Shaping a nanobody against a DUF4313 protein

An arginine stands among aromatic side chains on a strand of the target, a DUF4313 domain-containing protein from Bacteroidales. It marks the site addressed here by a 125-residue nanobody. All structures and outcomes below are computed predictions, and none has been tested by experiment.

The target sequence is: MTGMHEKYSWEGIKFEIVFEDSQGNPLDAENMVFRFIYRDEAGQSCIISQNGDERINCVFRDGKLIGIFEPNTFRRGILTVERRFCREDPDFEKGYCPYGRQEATNIKII

The starting nanobody is: QVQLQESGGGLVQAGGSLRLSCAASGRSVNDFIMGWFRKAPGKEREFVAAIEAGGDTTYYADSVKGRFAFSRDNAKNTVYLQMNSLKPEDTAVYYCVAIEAKSEGPNRERIREYWGQGTQVTVSS

A model of the two together, with the target as the first chain:
């Protein structure tokens, strides 16, 4: 059993983003509003977000929401993520809510 | 697993106040992004308020800002929505939600939503 997945900095990274109800049944991810901010230990960052038809670094394909980091997006270290959920309000400069705190992921860039 | 039980809804005259409660069992409310959403007949479900996981930063929809206040009491494992200066357009079923997000497996981000059953708020003119 390992909790850490190592990726070389030159690899592209794809992962599914899954929304579930309290019983683990899939919810419709296509209409969810979110912004996830990923950071490495070398100061690189990348946003994955969806708001209606506007998607950044993710695609909805074959019934699945797929987050995508192009090769060389990150340089090294454990990726952390800050997660925000809810529709962006154009009248607020801070954007999304609710605000989530920064958490470690299980991805390490080597 | 967390289970959510809302209370405090009811009938109130315009300009009045209500306090909604959402008591959680099984896990601490502090571990989740906690929120309130509402659904009125003929309208899409709408965000009302939220509080960050593990912190005190709160967020409000424009339609309720300045009138509603979200708070969390970790000792009672309960969140509250204080609703002041109520208007007929605030009439809706109000839902408490807890959102958990976790990186798991080699290629997955999992977001799980826990919803309460809803409590009716009716504001008469």
């Amino acid at each position: 059993m390992t909790g850490m997945h190592e990726k070389y900095s030159w690899e592209g990274i794809k992962f599914e983003i899954v929304f579930e109800d309290s019983q683990g049944n899939p919810l419709d991810a296509e209409n969810m509003v979110f912004r996830f901010i990923y950071r490495d230990e070398a100061g690189q960052s990348c946003i994955i977000s969806q708001n209606g038809d506007e998607r950044i670094n993710c695609v909805f394909r074959d019934g699945k929401l797929i987050g995508i980091f192009e090769p060389n997006t990150f340089r090294r270290g454990i990726l952390t993520v800050e997660r925000r959920f809810c529709r962006e309000d154009p009248d607020f400069e801070k954007g999304y809510c609710p605000y989530g705190r920064q958490e470690a992921t299980n991805i390490k860039i080597i | 697993q967390v289970q959510l039980q809302e209370s405090g809804g009811g009938l109130v005259q315009a300009g009045g106040s209500l306090r909604l409660s959402c008591a959680a069992s099984g896990r601490s409310v502090n571990d989740f992004i906690m929120g309130w959403f509402r659904k009125a007949p003929g309208k899409e479900r709408e965000f009302v308020a939220a509080i960050e996981a593990g912190g005190d930063t709160t967020y409000y929809a424009d339609s309720v800002k300045g009138r509603f206040a979200f708070s969390r009491d970790n000792a009672k494992n309960t969140v509250y929505l204080q609703m002041n200066s109520l208007k007929p357009e605030d009439t809706a079923v109000y839902y408490c939600v807890a959102i958990e997000a976790k990186s798991e497996g080699p290629n997955r981000e999992r977001i799980r939503e826990y919803w309460g059953q809803g409590t009716q708020v009716t504001v008469s003119s």

Numbering runs sequentially along each chain and follows no antibody scheme. The arginine is the target's Arg83, which meets Ser103 and Glu109 in the binder's CDR3 loop. That loop lies alongside a target strand, pairing its backbone with those of Glu16, Val18, Glu20 and, just beyond the strand, Ser22. The binder's CDR2 and framework rest against the target loop around Pro98. Each step makes swaps in the best design so far, and they carry forward only if they improve on it.

The first step, Glu109Leu with Arg112Leu, probably brings a large loss in predicted affinity. The binder's Glu109 forms a salt bridge with target Arg83 and a hydrogen bond with Tyr38, while its Arg112 pairs with target Glu20. Leucine can do neither job, and the variant has no reliable placement on the target. Either swap could be responsible.

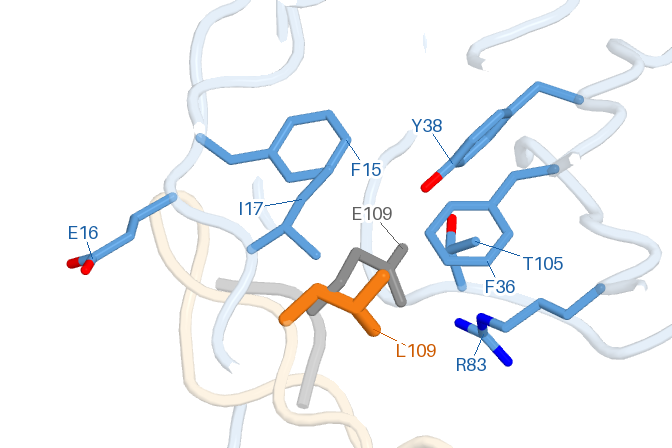
Glu109Leu is shown near target Tyr38 and Arg83, with the old side chain gray, the new one orange and target residues blue. Each close-up shows one of several predicted models, with close polar atoms joined by dashes; the text goes by what most predictions agree on, which may be fewer bonds.

The pair Asn107Val and Glu109Phe is predicted to underperform the starting design by a wide margin. The binder's Asn107 bonds to target Glu16 through its backbone, which valine could in principle still do. Phenylalanine at 109 might seem to suit the aromatic surroundings, but it offers target Arg83 no countercharge. No dependable complex emerges.

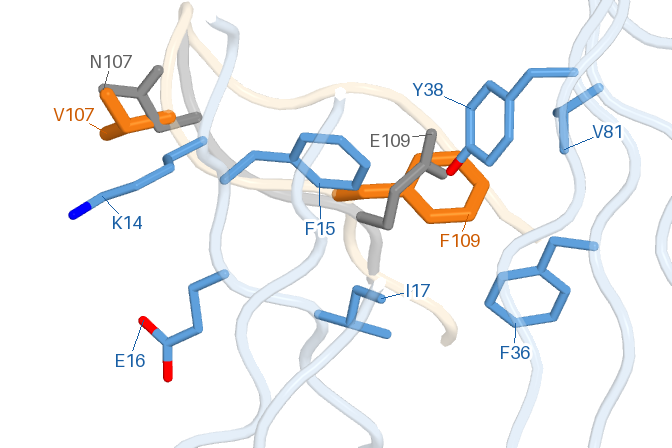
Asn107Val and Glu109Phe are shown with target Phe15, Glu16 and Tyr38.

The Ser103Ala and Ile111Phe variant is modelled to engage the target far less strongly, and its position is uncertain. Alanine lacks the hydroxyl that bonds to target Arg83. The binder's Ile111 nestles against target Phe19, Phe36 and Phe85, where a rigid ring may be too bulky.

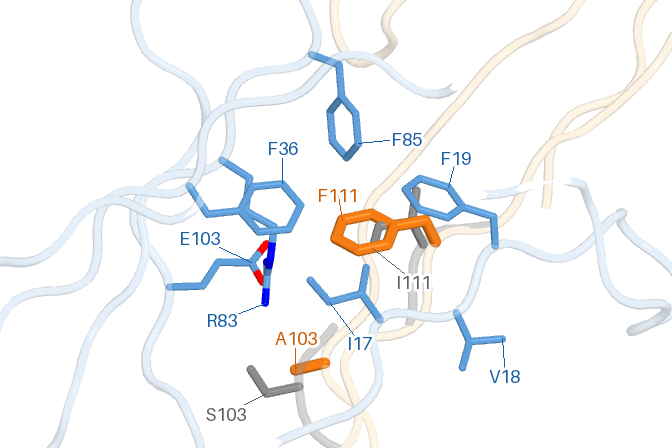
Ser103Ala and Ile111Phe appear beside target Phe19, Phe36, Arg83 and Phe85.

When Ala53Lys and Gly54Arg go into CDR2, predicted affinity rises. Both original residues only graze the target near Arg101. The new lysine reaches target Glu103 to form a salt bridge, and the binder's unchanged Glu52 gains one with target Arg101. The arginine at 54 still makes little contact. The new charge pairs are a likely explanation, though neither swap is tested alone. Both carry forward.

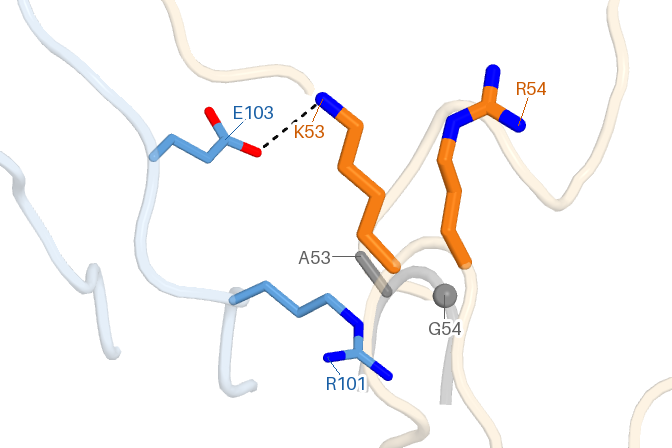
Ala53Lys and Gly54Arg are shown with target Arg101 and Glu103.

Ile33Thr with Lys53Pro is expected to lower affinity relative to this new best design. In CDR1, Ile33 lies against target Phe85 and the stretch from Pro98 to Gly100, whereas the smaller, more polar threonine finds no lasting contact. Proline at 53 makes a backbone hydrogen bond to target Arg101 but gives up the bridge to Glu103.

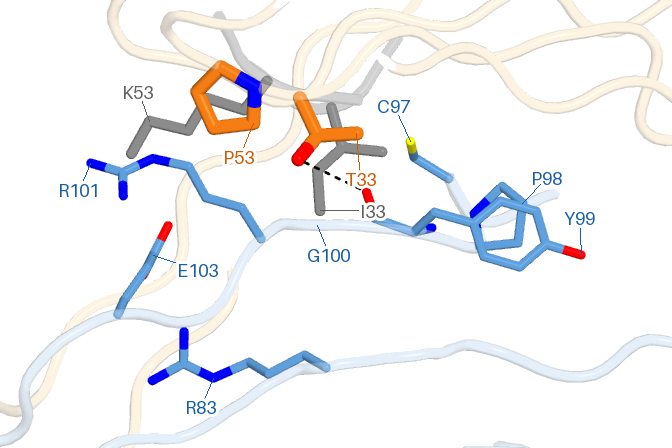
Ile33Thr and Lys53Pro appear with target Pro98, Tyr99, Arg101 and Glu103.

For Gly105Thr with Arg110Asn, both in CDR3, the prediction points to a large loss in affinity. The glycine's backbone bonds to target Asn106, while threonine only brushes that residue and Thr2. Asparagine at 110 reduces a salt bridge with target Glu20 to a hydrogen bond. The binder's Ser103 also loses target Arg83 and Thr105, and its Glu109 loses Ile17, suggesting a disturbance that spreads along the loop.

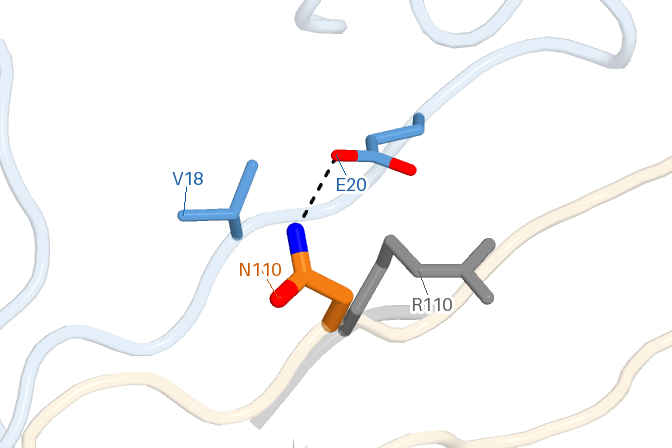
Arg110Asn is shown beside target Val18 and Glu20.

Together, Ile51Phe and Ile111Leu are predicted to fall far short of the best design so far, and they yield no trustworthy complex. The binder's Ile51, in CDR2, hardly reaches target Tyr99, so a ring there may instead upset the nanobody's own packing. Leucine at 111 keeps the size of isoleucine but branches differently, which might matter among the target's phenylalanines.

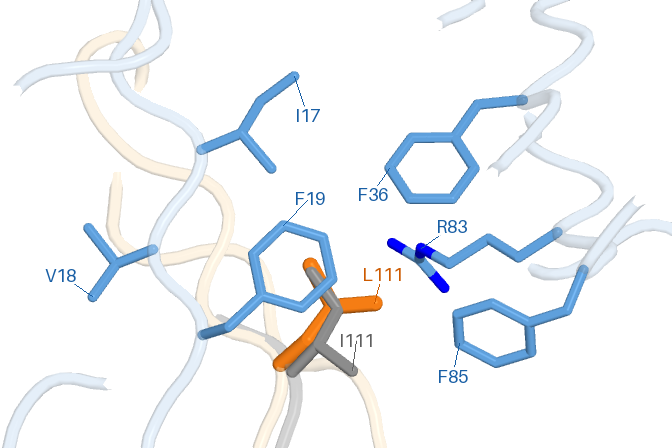
Ile111Leu is shown with target Phe19, Phe36 and Phe85.

The variant carrying Ala50Thr in CDR2 and Tyr114Met in CDR3 is computed to bind less strongly. Each position keeps its target partner, Pro98 and Ser22 respectively. Elsewhere, the binder's Ile33 loses target Phe85 and Gly100, its Glu52 loses the bridge to target Arg101, and its Arg54 comes close to that same positive charge. A small shift in how the binder sits could explain the decline.

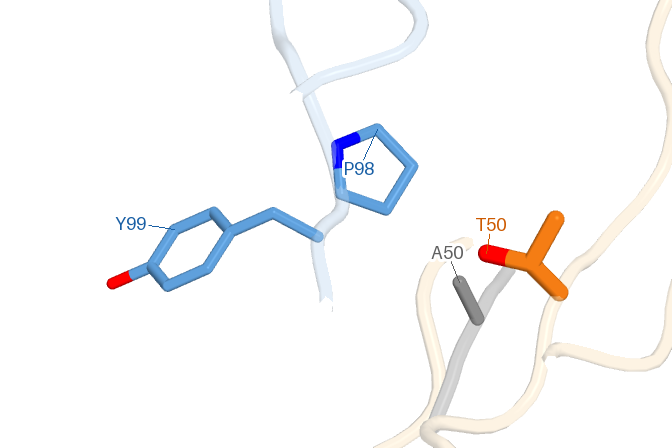
Ala50Thr appears next to target Pro98 and Tyr99.

With Ser103Lys and Arg112Phe in the binder, predicted affinity falls steeply and no clear binding arrangement remains. Lysine would put a long, positive side chain where serine bonds to target Arg83. Phenylalanine at 112 cannot replace the salt bridge to target Glu20. Both plausibly spoil the match of charges.

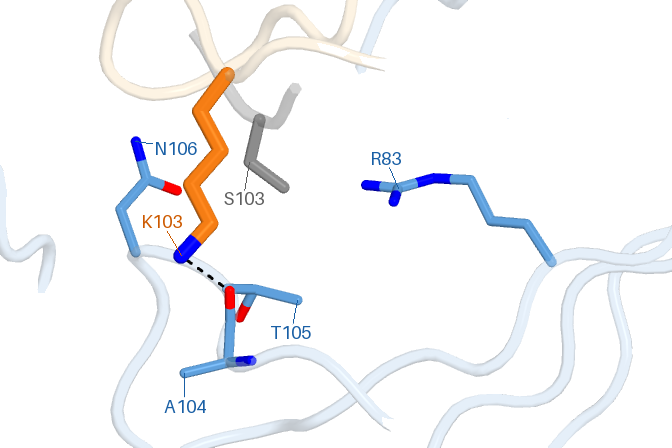
Ser103Lys is shown near target Arg83, Thr105 and Asn106.

Arg54Gln with Arg110Val is expected to weaken binding. Glutamine at 54 turns a glancing contact with target Arg101 into a backbone hydrogen bond, while valine still touches target Glu20 but cannot pair with its charge. The binder's Asn107 gains target Phe15, yet its Ser103 and Glu109 lose the same contacts as in the step containing Arg110Asn. Arg110 may therefore help to seat the loop.

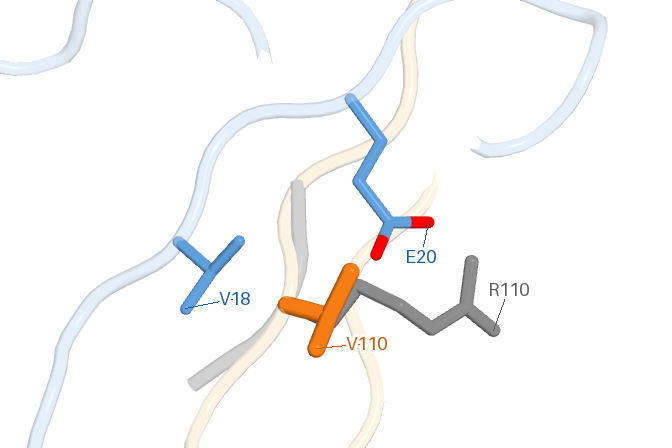
Arg110Val is shown beside target Val18 and Glu20.

The likely result of Lys53Asp with Arg112His is a large drop in computed affinity. Aspartate would face target Glu103 with a like charge, and histidine, shorter than arginine and mostly neutral, is a poor stand-in opposite target Glu20. These are inferences from the old salt bridges, since the variant cannot be placed reliably.

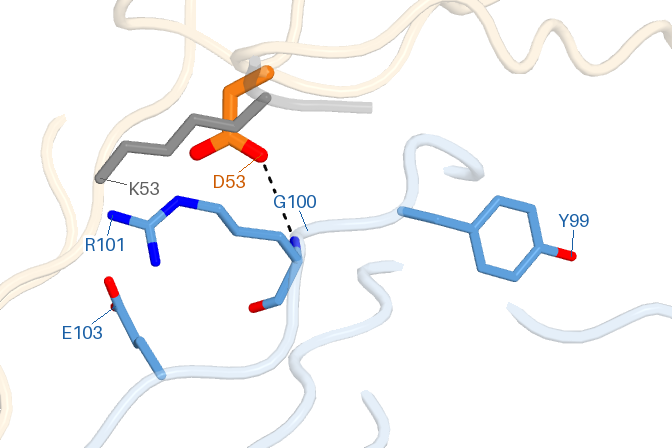
Lys53Asp appears with target Tyr99, Arg101 and Glu103.

The combination of Ile111Phe and Arg112Lys trails the best design so far by a long way in the predictions, again without a credible complex. Lysine preserves the positive charge facing target Glu20, though not arginine's flat hydrogen-bonding group. Phenylalanine at 111 has now featured in two severe losses, which supports the idea of crowding without proving it.

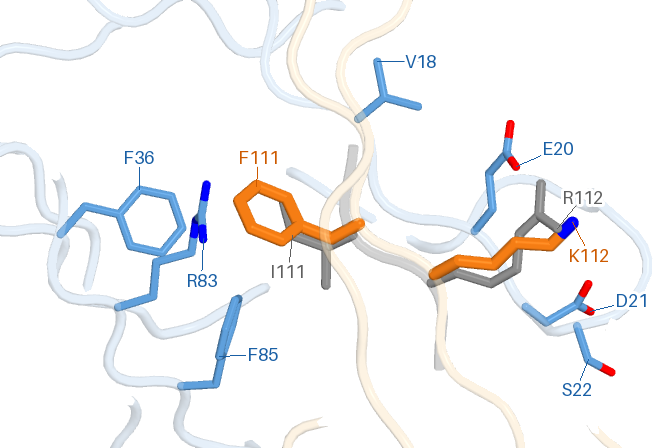
Ile111Phe and Arg112Lys are shown with target Glu20, Asp21, Phe36 and Phe85.

The Glu52Arg and Arg110Leu variant is predicted to hold the target less tightly. Reversing the charge at 52 removes the bridge to target Arg101, and the new arginine leans on Tyr99 instead. Leucine at 110 touches target Val18 as well as Glu20, but the added packing apparently does not repay the lost charge pairing.

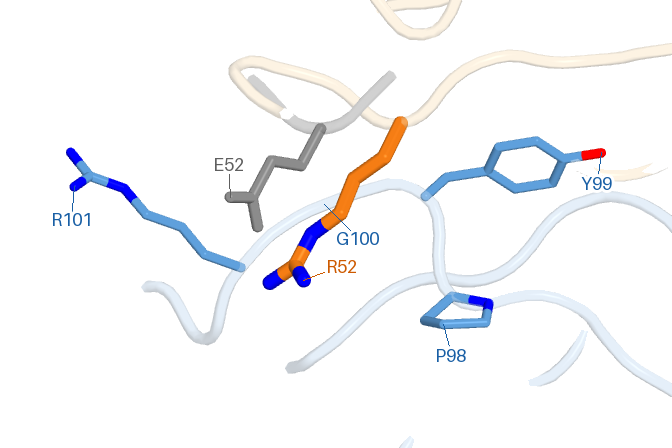
Glu52Arg is shown near target Tyr99 and Arg101.

When Ile51Leu and Ile111Met are introduced, modelled affinity falls. Methionine keeps the backbone bonds to target Val18 and Glu20 and the contacts with Phe19, Phe36 and Phe85. Leucine at 51 has no consistent target partner, and the binder's Ile33 loses target Gly100. These small differences do not clearly explain the result.

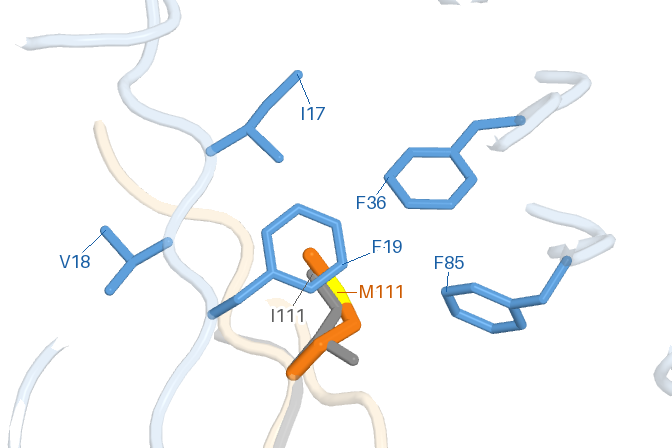
Ile111Met appears with target Phe19, Phe36 and Phe85.

Ile51Leu with Gly105Ala is expected to reduce affinity. Leucine again stays clear of the target. Alanine loses the backbone bond to target Asn106 and touches His5, a contact that the binder's Pro106 gives up, while the binder's Asn107 gains target Phe15. Because this step and the previous one share Ile51Leu, that swap may contribute to both losses.

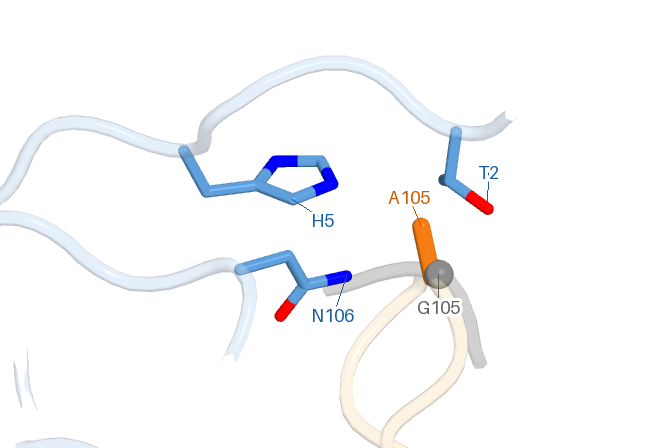
Gly105Ala is shown with target Thr2, His5 and Asn106.

Gly105Ile with Glu113Tyr probably brings a gain in predicted affinity. Isoleucine retains the backbone bond to target Asn106, which the threonine and alanine variants lose, and adds hydrophobic contact with target Phe15 and Ile107. Tyrosine, further along CDR3, keeps the backbone pairing with target Glu20 and Ser22 while trading contact with Leu27 for Phe19. The binder's Arg108 and Glu109 also settle against target Glu16 and Tyr38 respectively, although its Ile33 loses Gly100. Covering more nonpolar surface with the backbone bonds intact may explain the gain. Both swaps carry forward.

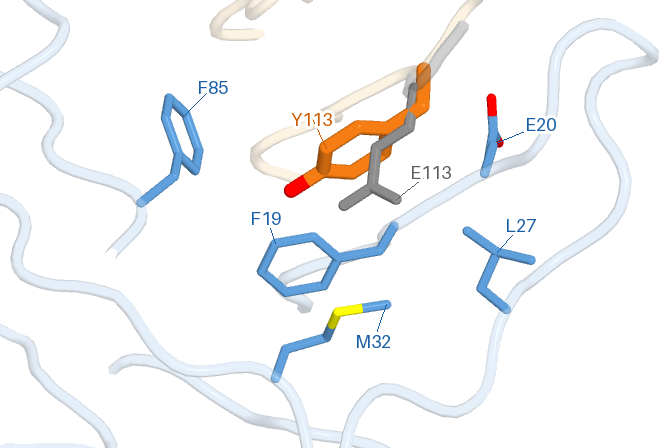
Glu113Tyr is shown near target Phe19, Leu27 and Met32.

Arg112His with Tyr113Phe is predicted to underperform that design by a wide margin. Phenylalanine touches target Leu27, Met32 and Phe85 in addition to Phe19, and the binder's Pro106 gains target Lys7. However, position 113 loses its backbone bond to target Ser22, and histidine offers Glu20 a hydrogen bond in place of a salt bridge. The wider packing seems unable to compensate.

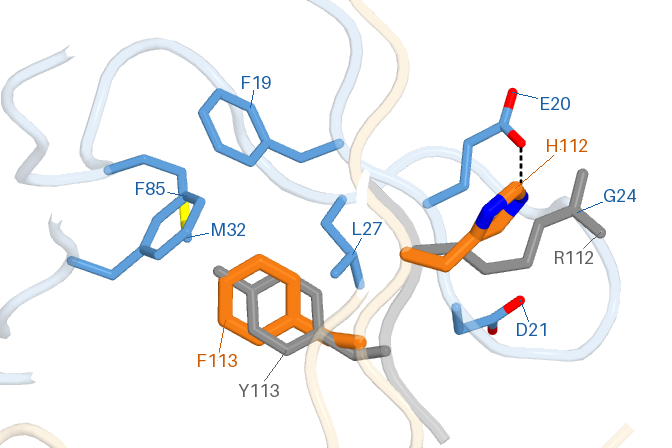
Arg112His and Tyr113Phe appear with target Phe19, Glu20, Leu27, Met32 and Phe85.

The best design overall carries Ala53Lys, Gly54Arg, Gly105Ile and Glu113Tyr. It is predicted to bind far better than the starting nanobody, with moderate confidence in the modelled interface.

Its sequence is: QVQLQESGGGLVQAGGSLRLSCAASGRSVNDFIMGWFRKAPGKEREFVAAIEKRGDTTYYADSVKGRFAFSRDNAKNTVYLQMNSLKPEDTAVYYCVAIEAKSEIPNRERIRYYWGQGTQVTVSS

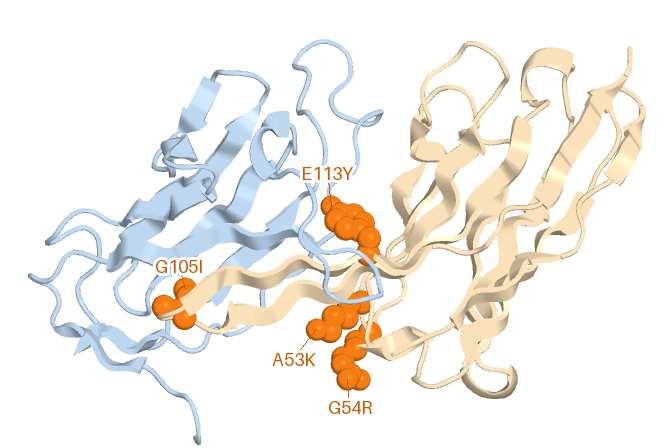
The whole final complex is shown with the target pale blue, the binder pale orange and the side chains that differ from the start as orange spheres.

The predictions favor a binder whose CDR3 backbone, at positions 107, 109, 111 and 113, pairs with the target from Glu16 to Ser22. Along that loop they favor Ser103 and Glu109 facing target Arg83, arginines at 110 and 112 facing target Glu20, and isoleucine at 111 against the phenylalanine cluster. Isoleucine at 105 and tyrosine at 113 together extend the packing to target Phe15 and Phe19. In CDR2, an acid at 52 and a base at 53 complement target Arg101 and Glu103, while the binder's nonpolar Ile33 and small Ala50 rest on target Tyr99.

Since the swaps all come in pairs, these preferences for single positions remain inferences. The predictions argue against replacing the binder's isoleucines at 51 and 111, reversing its CDR2 charges, or buying hydrophobic contact at the price of a salt bridge or a backbone hydrogen bond.